An arginine stands at one edge of the binding site, its long, charged side chain bordering a largely hydrophobic helical surface. It belongs to the target, a restriction endonuclease type IV Mrr domain-containing protein from Bacteria candidate phyla.

Target sequence: MQKVLSEREVRRAIRQWLFRNGWGRNCIEKETREQGVDMQVCHNRYSRYFLIETKGESSSASAKSQRETAFVYSLGQIITRMNVGKARYYYGLGLPASSASIAVRRIPWQVAKKLLLYVFSVDAKGKVKQFRWQDMKLAQSKKPTISLSK

Starting minibinder, 73 residues: GPSPVTREQLEEAMAIFVADLARRNGIEIPDSDLKAAARKARELGPDSDAELFKQFEELLSKYGLSYSDYDKN

The predicted pose of the binder on its target:
Amino acid sequence: MQKVLSEREVRRAIRQWLFRNGWGRNCIEKETREQGVDMQVCHNRYSRYFLIETKGESSSASAKSQRETAFVYSLGQIITRMNVGKARYYYGLGLPASSASIAVRRIPWQVAKKLLLYVFSVDAKGKVKQFRWQDMKLAQSKKPTISLSK
Amino acid sequence: GPSPVTREQLEEAMAIFVADLARRNGIEIPDSDLKAAARKARELGPDSDAELFKQFEELLSKYGLSYSDYDKN
Repeated sequence: MQKVLSEREVRRAIRQWLFRNGWGRNCIEKETREQGVDMQVCHNRYSRYFLIETKGESSSASAKSQRETAFVYSLGQIITRMNVGKARYYYGLGLPASSASIAVRRIPWQVAKKLLLYVFSVDAKGKVKQFRWQDMKLAQSKKPTISLSK
Repeated sequence: GPSPVTREQLEEAMAIFVADLARRNGIEIPDSDLKAAARKARELGPDSDAELFKQFEELLSKYGLSYSDYDKN
């Protein structure tokens, strides 16, 4: 049975994952803003922050095209909110699993490495996976490496 | 070393992203065009990451592409 994950469900799952992984216990989050609300959490021990843009699934008839392009505009949103020049910030895209798989294959791992960018995948059961630039590099290196053309 | 994201790293990341998008669509954007987009963004809005994103979108459009064209197989 296909469940359409709302943005709130994606955000809640990621917040729970972050809590279990050492983030967010002592932070004030601005969670009351409308659609496109940033999630910013701090590390429990260090002065470090995770800024995460989250998206839910589309239920519209054009959902396939929107799923394929939404990560690009989400990436643009996180880029325009970066604290350039300030250490202690990590960045994330929080996406339903189908959109996250696209982001993992399409965001060049070099970009993710340079931007301290992570992809958080949330499946229909709320299970969260975090993809690092190393995971993206591995996924992107599994393309057919030989195409001999003349 | 400890590395906040710098403007230069952001510009490099945008260039890599846009070049990869174009290549997936059979288009090789010259390095000079990629560098020019970053320079123009600095001229129009030196502290604006949104202007940087916009200038690279305009570069894509010069080649008939947009950010939505990341895969046209």

That arginine is the target's R106, and the binder's helix 4 lies against it. The binder's helices 1 and 3 cover the neighbouring surface, while its N-terminal loop follows the target's G85 to A87. All structures and binding outcomes here are computed predictions, not measurements.

Each step ranks one binder substitution against the baseline, the best design so far. Only an improvement is carried forward.

## Step 1: P4E

After P4E, the binder is predicted to hold the target far more loosely than the baseline does. The binder's P4 rests against the target's G85, K86 and A87, and the variant cannot be placed reliably. Proline's rigidity may help position the loop in this particular design.

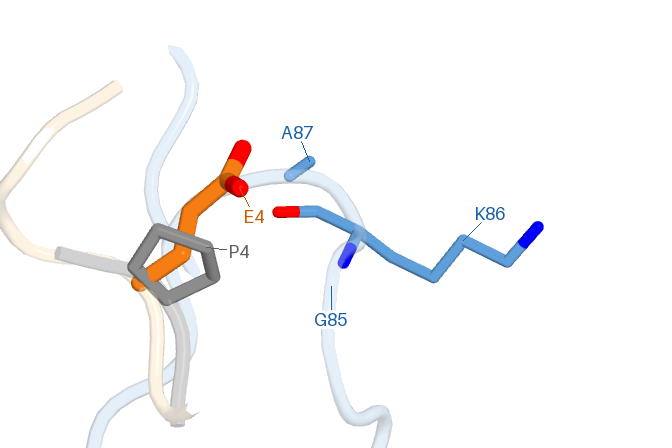
P4E beside target G85, K86 and A87, with the old side chain gray, the new one orange and target residues blue. Here and below, any dashes link polar atoms that lie close in one sampled model; the text goes by what most predictions agree on, which may be fewer bonds.

## Step 2: P4R

For P4R, the predicted verdict on binding is unfavorable. Arginine also leaves the binding geometry uncertain. Since both charges do worse here, losing proline seems a likelier cause than charge alone.

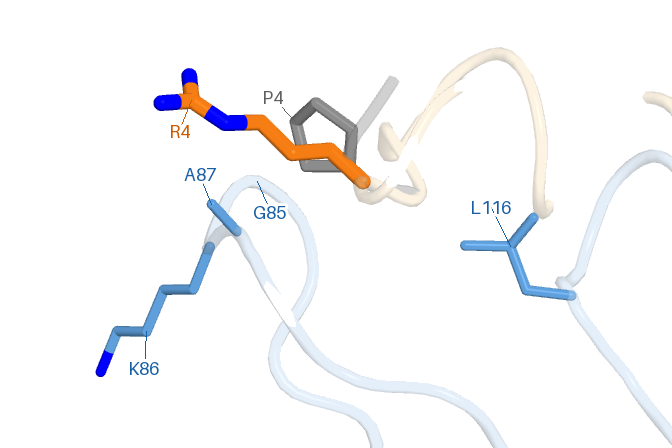
P4R with target G85, K86, A87 and L116.

## Step 3: R24Y

For the R24Y variant, we'd expect weaker binding than the baseline's. R24, on binder helix 1, sits near the target's R106, and tyrosine removes that pairing of like charges. Yet no dependable complex emerges, and the contacts do not explain the loss.

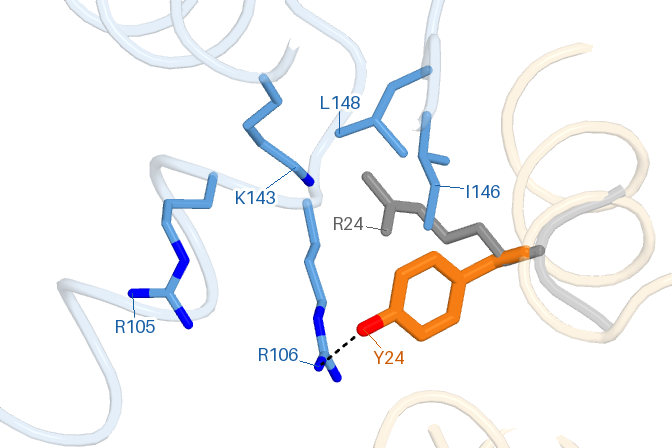
R24Y with target R105, R106, K143, I146 and L148.

## Step 4: V5P

As for V5P, the modelled binder ends up binding far worse. The binder's loop residue V5 touches the target's L115 and L116 and shares a backbone hydrogen bond with target G85. The variant's placement is uncertain, but proline changes both side-chain shape and backbone chemistry, so it could upset either interaction.

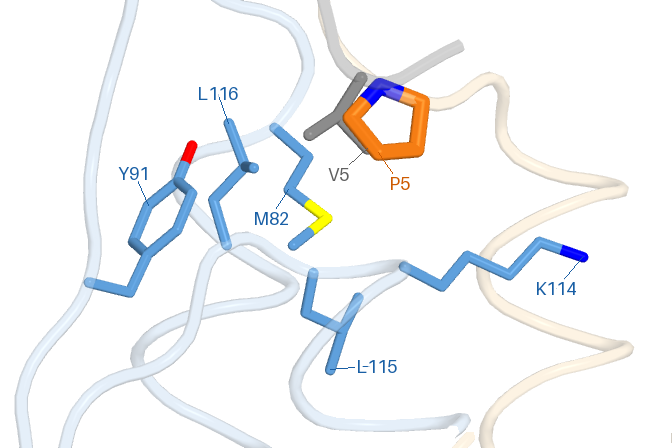
V5P with target M82, Y91, L115 and L116.

## Step 5: F53Y

The F53Y variant shows improved predicted binding and becomes the baseline. On binder helix 3, F53 lies over the target's G76, where the absence of a side chain leaves room for a ring. Tyrosine keeps that contact and also reaches target I79 and T80. The wider coverage probably outweighs a lost contact between binder Y67 and target V72.

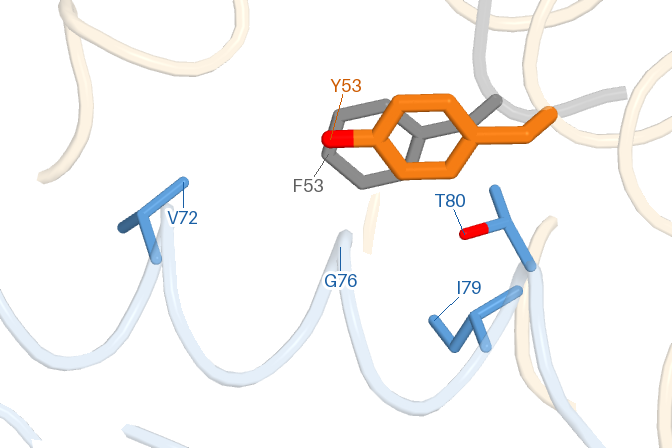
F53Y with target V72, G76, I79 and T80.

## Step 6: V5I

If the binder takes on V5I, its complex is expected to form far less readily. Isoleucine is hydrophobic and branched like valine, yet no convincing bound arrangement results. The space beside the target's L115 and L116 may be too tight for one more carbon.

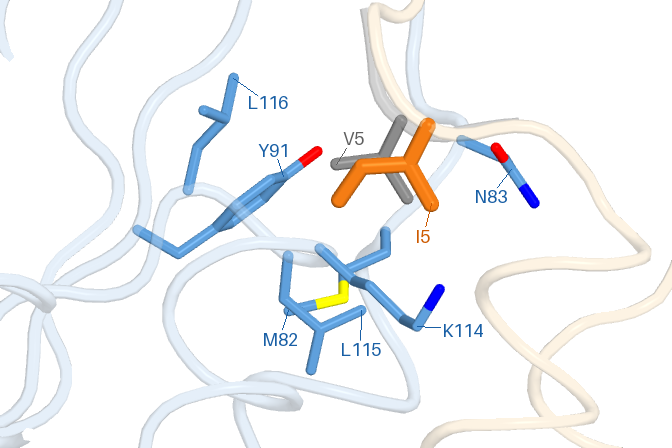
V5I with target M82, Y91, L115 and L116.

## Step 7: A13W

After A13W, the binder's predicted grip is much looser than the baseline's. A13, on binder helix 1, tucks its methyl group against the target's V111, K114 and L115. The variant has no trustworthy placement, plausibly because tryptophan's bulk keeps the helices apart.

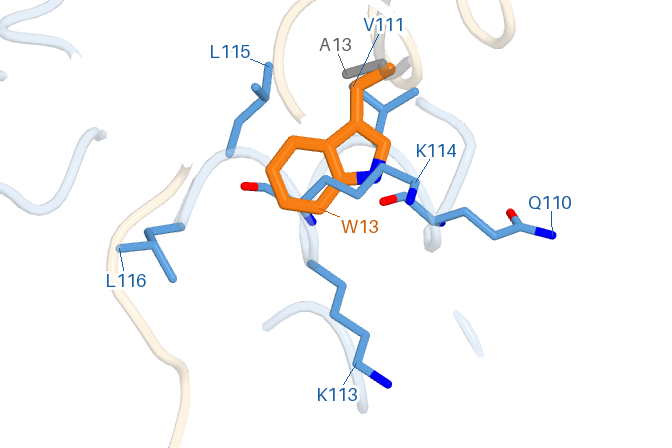
A13W laid onto the earlier design's pose, with target V111, K114 and L115.

## Step 8: D71W

Looking at D71W, the computed verdict is unfavorable. D71, on binder helix 4, forms a salt bridge with the target's R106. Tryptophan instead contacts target E68, F71, V72 and I102, hydrogen bonds to the backbone of E68, and bonds to R106 through its own backbone.

Elsewhere, binder Y70 gains a hydrogen bond to the backbone of target I107, while binder Y53 loses target I79. Fitting the large ring may shift the binder at helix 3's expense. Added contacts do not guarantee a better interface.

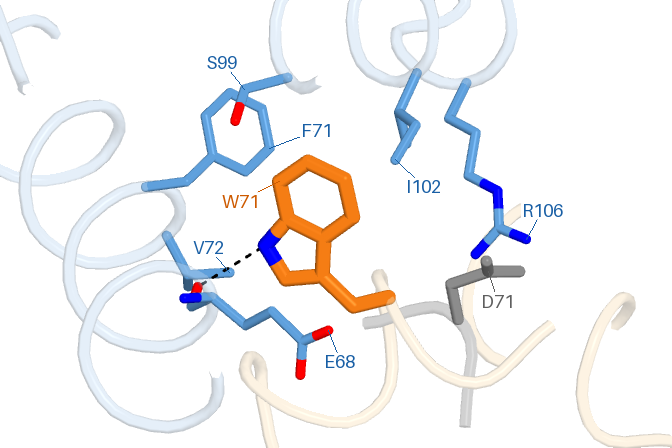
D71W with target E68, F71, V72, I102 and R106.

## Step 9: E12F

With E12F, we'd expect binding far weaker than the baseline's. E12, on binder helix 1, lies along the target's K114 and forms a salt bridge with it. The variant's contacts cannot be assigned, but phenylalanine offers the lysine no countercharge, a likely reason for the loss.

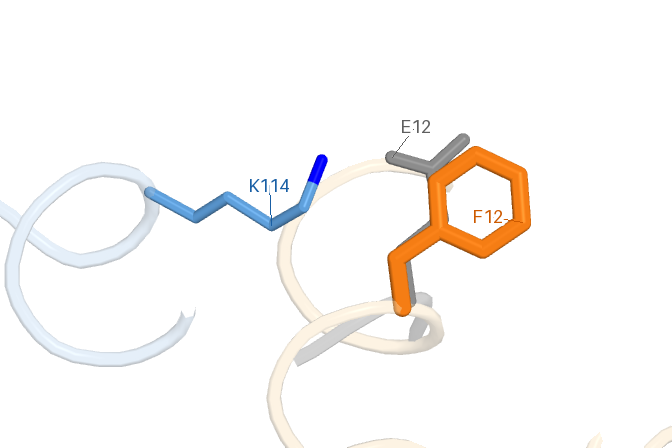
E12F laid onto the earlier design's pose, with target K114.

## Step 10: D20M

As for D20M, the binder is predicted to bind much worse. D20, on binder helix 1, meets the target's P108. Methionine might seem a natural partner for that nonpolar ring, but the variant finds no clear binding position. The original contact does not tell us why.

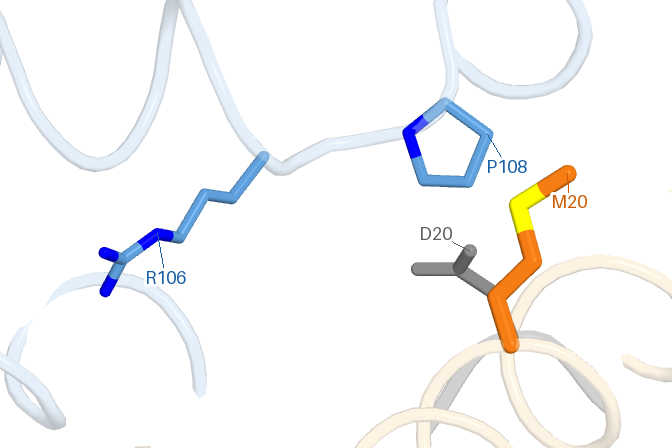
D20M laid onto the earlier design's pose, with target R106 and P108.

## Step 11: D71G

The D71G variant shows better computed binding, so it joins F53Y in the baseline. Glycine gives up the salt bridge and only grazes the target's E68, T69 and R106, while binder Y67 regains target V72. Since glycine outranks both aspartate and tryptophan, less bulk or more backbone freedom may help helix 4 settle.

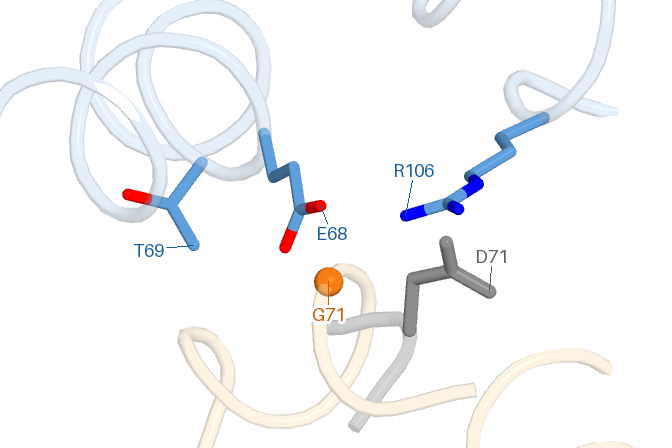
D71G with target E68, T69 and R106.

## Step 12: R24K

If the binder carries R24K, the complex is predicted to form about as readily, so R24 stays. Lysine keeps the positive charge but scarcely reaches the target's R106, and binder L10 loses contact with target L115. Together with R24Y, this suggests that a flexible, positive side chain suits the position despite the like charge nearby.

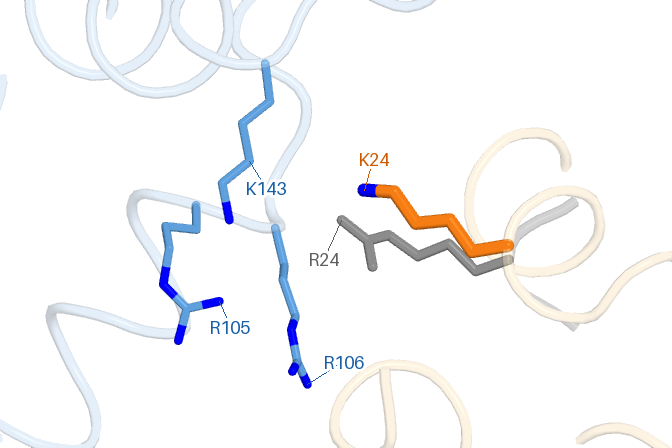
R24K with target R105, R106 and K143.

## Step 13: A13V

After A13V, the modelled binder holds on far more loosely than the baseline. Valine is much smaller than tryptophan, yet it too leaves the complex poorly defined. The gap against the target's V111, K114 and L115 apparently fits little beyond a methyl group, and valine also suits helices less well than alanine.

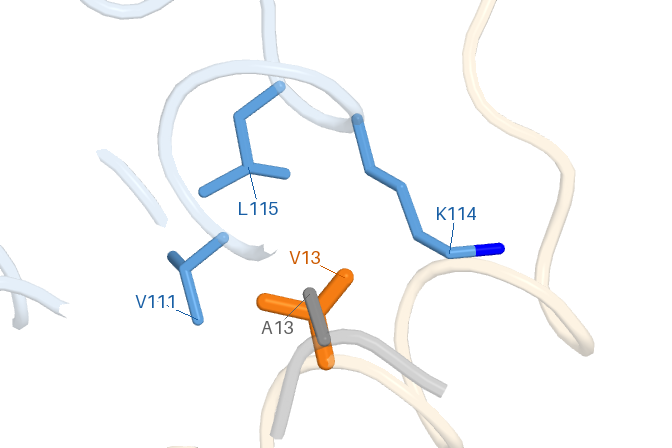
A13V with target V111, K114 and L115.

## Step 14: V5T

Turning to V5T, the predicted verdict is strongly unfavorable. Threonine resembles valine in shape but would bring a hydroxyl toward the target's L115 and L116, and no reliable placement results. Taken with proline and isoleucine, this points to a site sensitive to both shape and polarity.

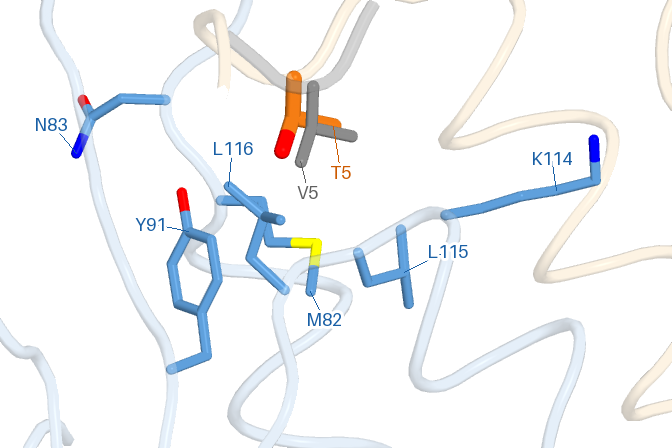
V5T with target M82, Y91, L115 and L116.

## Step 15: D49N

For the D49N variant, we'd expect far stronger binding than the baseline's, and the substitution is kept. D49, on binder helix 3, rests on the target's T80. Asparagine preserves that contact and adds hydrogen bonds to the backbone of target I79 and M82, although binder Y67 again leaves target V72.

Backbone carbonyls near the end of a helix often lack partners. Asparagine's amide can donate hydrogen bonds to them, whereas a charged aspartate cannot, which probably explains the gain.

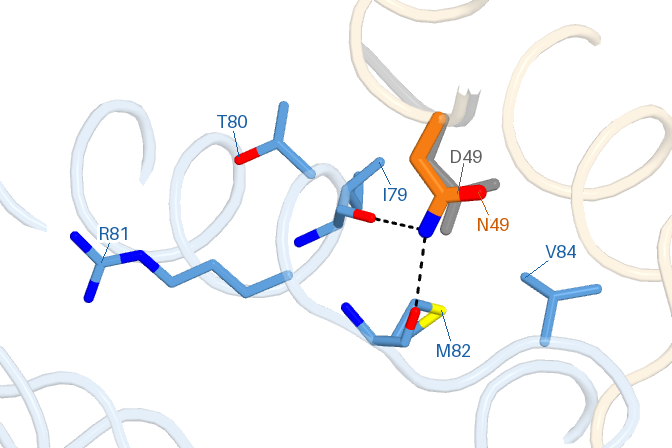
D49N with target I79, T80, R81, M82 and V84.

## Step 16: R7K

As for R7K, predicted binding ends up about the same, and R7 stays. Either side chain at this position on binder helix 1 only brushes the target's V84, so exchanging one positive residue for another presumably changes little.

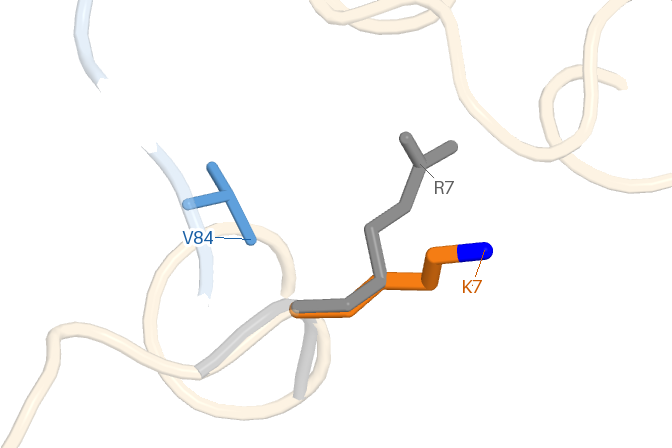
R7K with target V84.

## Step 17: P4E on the current baseline

The P4E variant now shows essentially unchanged predicted binding, and P4 is retained. Glutamate meets the target's G85, K86 and A87 as proline does. Binder S3 gains a backbone hydrogen bond with target R88, and binder V5 and A19 reach target Y91 and L148, respectively. Meanwhile, binder P2 loses target Y90 and L116.

The same substitution carries a large penalty in step 1. Perhaps better anchoring elsewhere now lets the loop rearrange without unseating the binder.

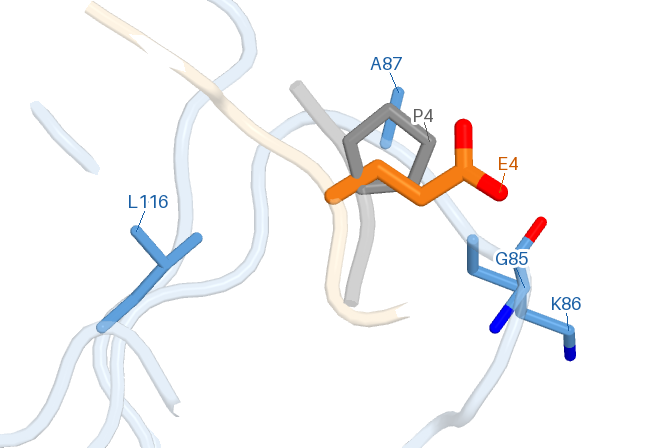
P4E with target G85, K86, A87 and L116.

## The best design and what the target wants

The top-ranked design combines D49N, F53Y and D71G and is predicted to bind far better than the start, with a confidently modelled interface.

Final sequence: GPSPVTREQLEEAMAIFVADLARRNGIEIPDSDLKAAARKARELGPDSNAELYKQFEELLSKYGLSYSDYGKN

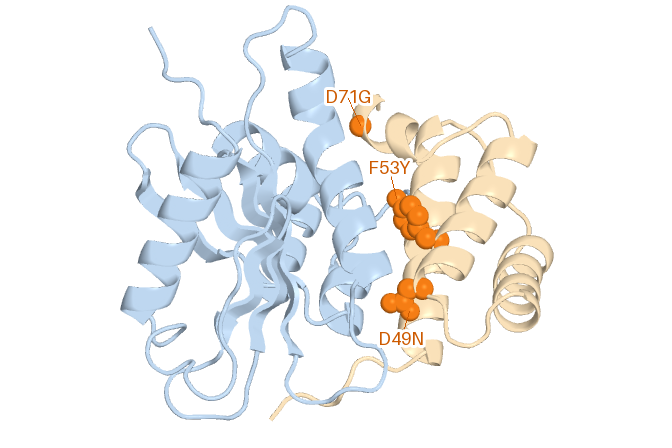
The final complex, with the target pale blue, the binder pale orange and side chains that differ from the start as orange spheres.

On binder helix 3, the predictions favor an asparagine at 49 to hydrogen bond with the target's backbone at I79 and M82, and a tyrosine at 53 to span target G76, I79 and T80. On binder helix 4, they favor glycine at 71. In the final model its backbone hydrogen bonds to target R106, while binder Y70 also bonds to that arginine and covers target F71 and V72.

The binder's L10, M14, I16 and F17 supply hydrophobic contacts, though none is varied here. Around them, the predictions favor valine at binder position 5, alanine at 13, glutamate at 12 opposite target K114, aspartate at 20, and arginine or lysine at 24. Proline at binder position 4 is the safer choice, although its importance depends on the rest of the design.

The binder changes they disfavor are added bulk at 13 or 71, altered shape or polarity at 5, tyrosine at 24, and hydrophobic replacements for the acidic residues at 12 and 20.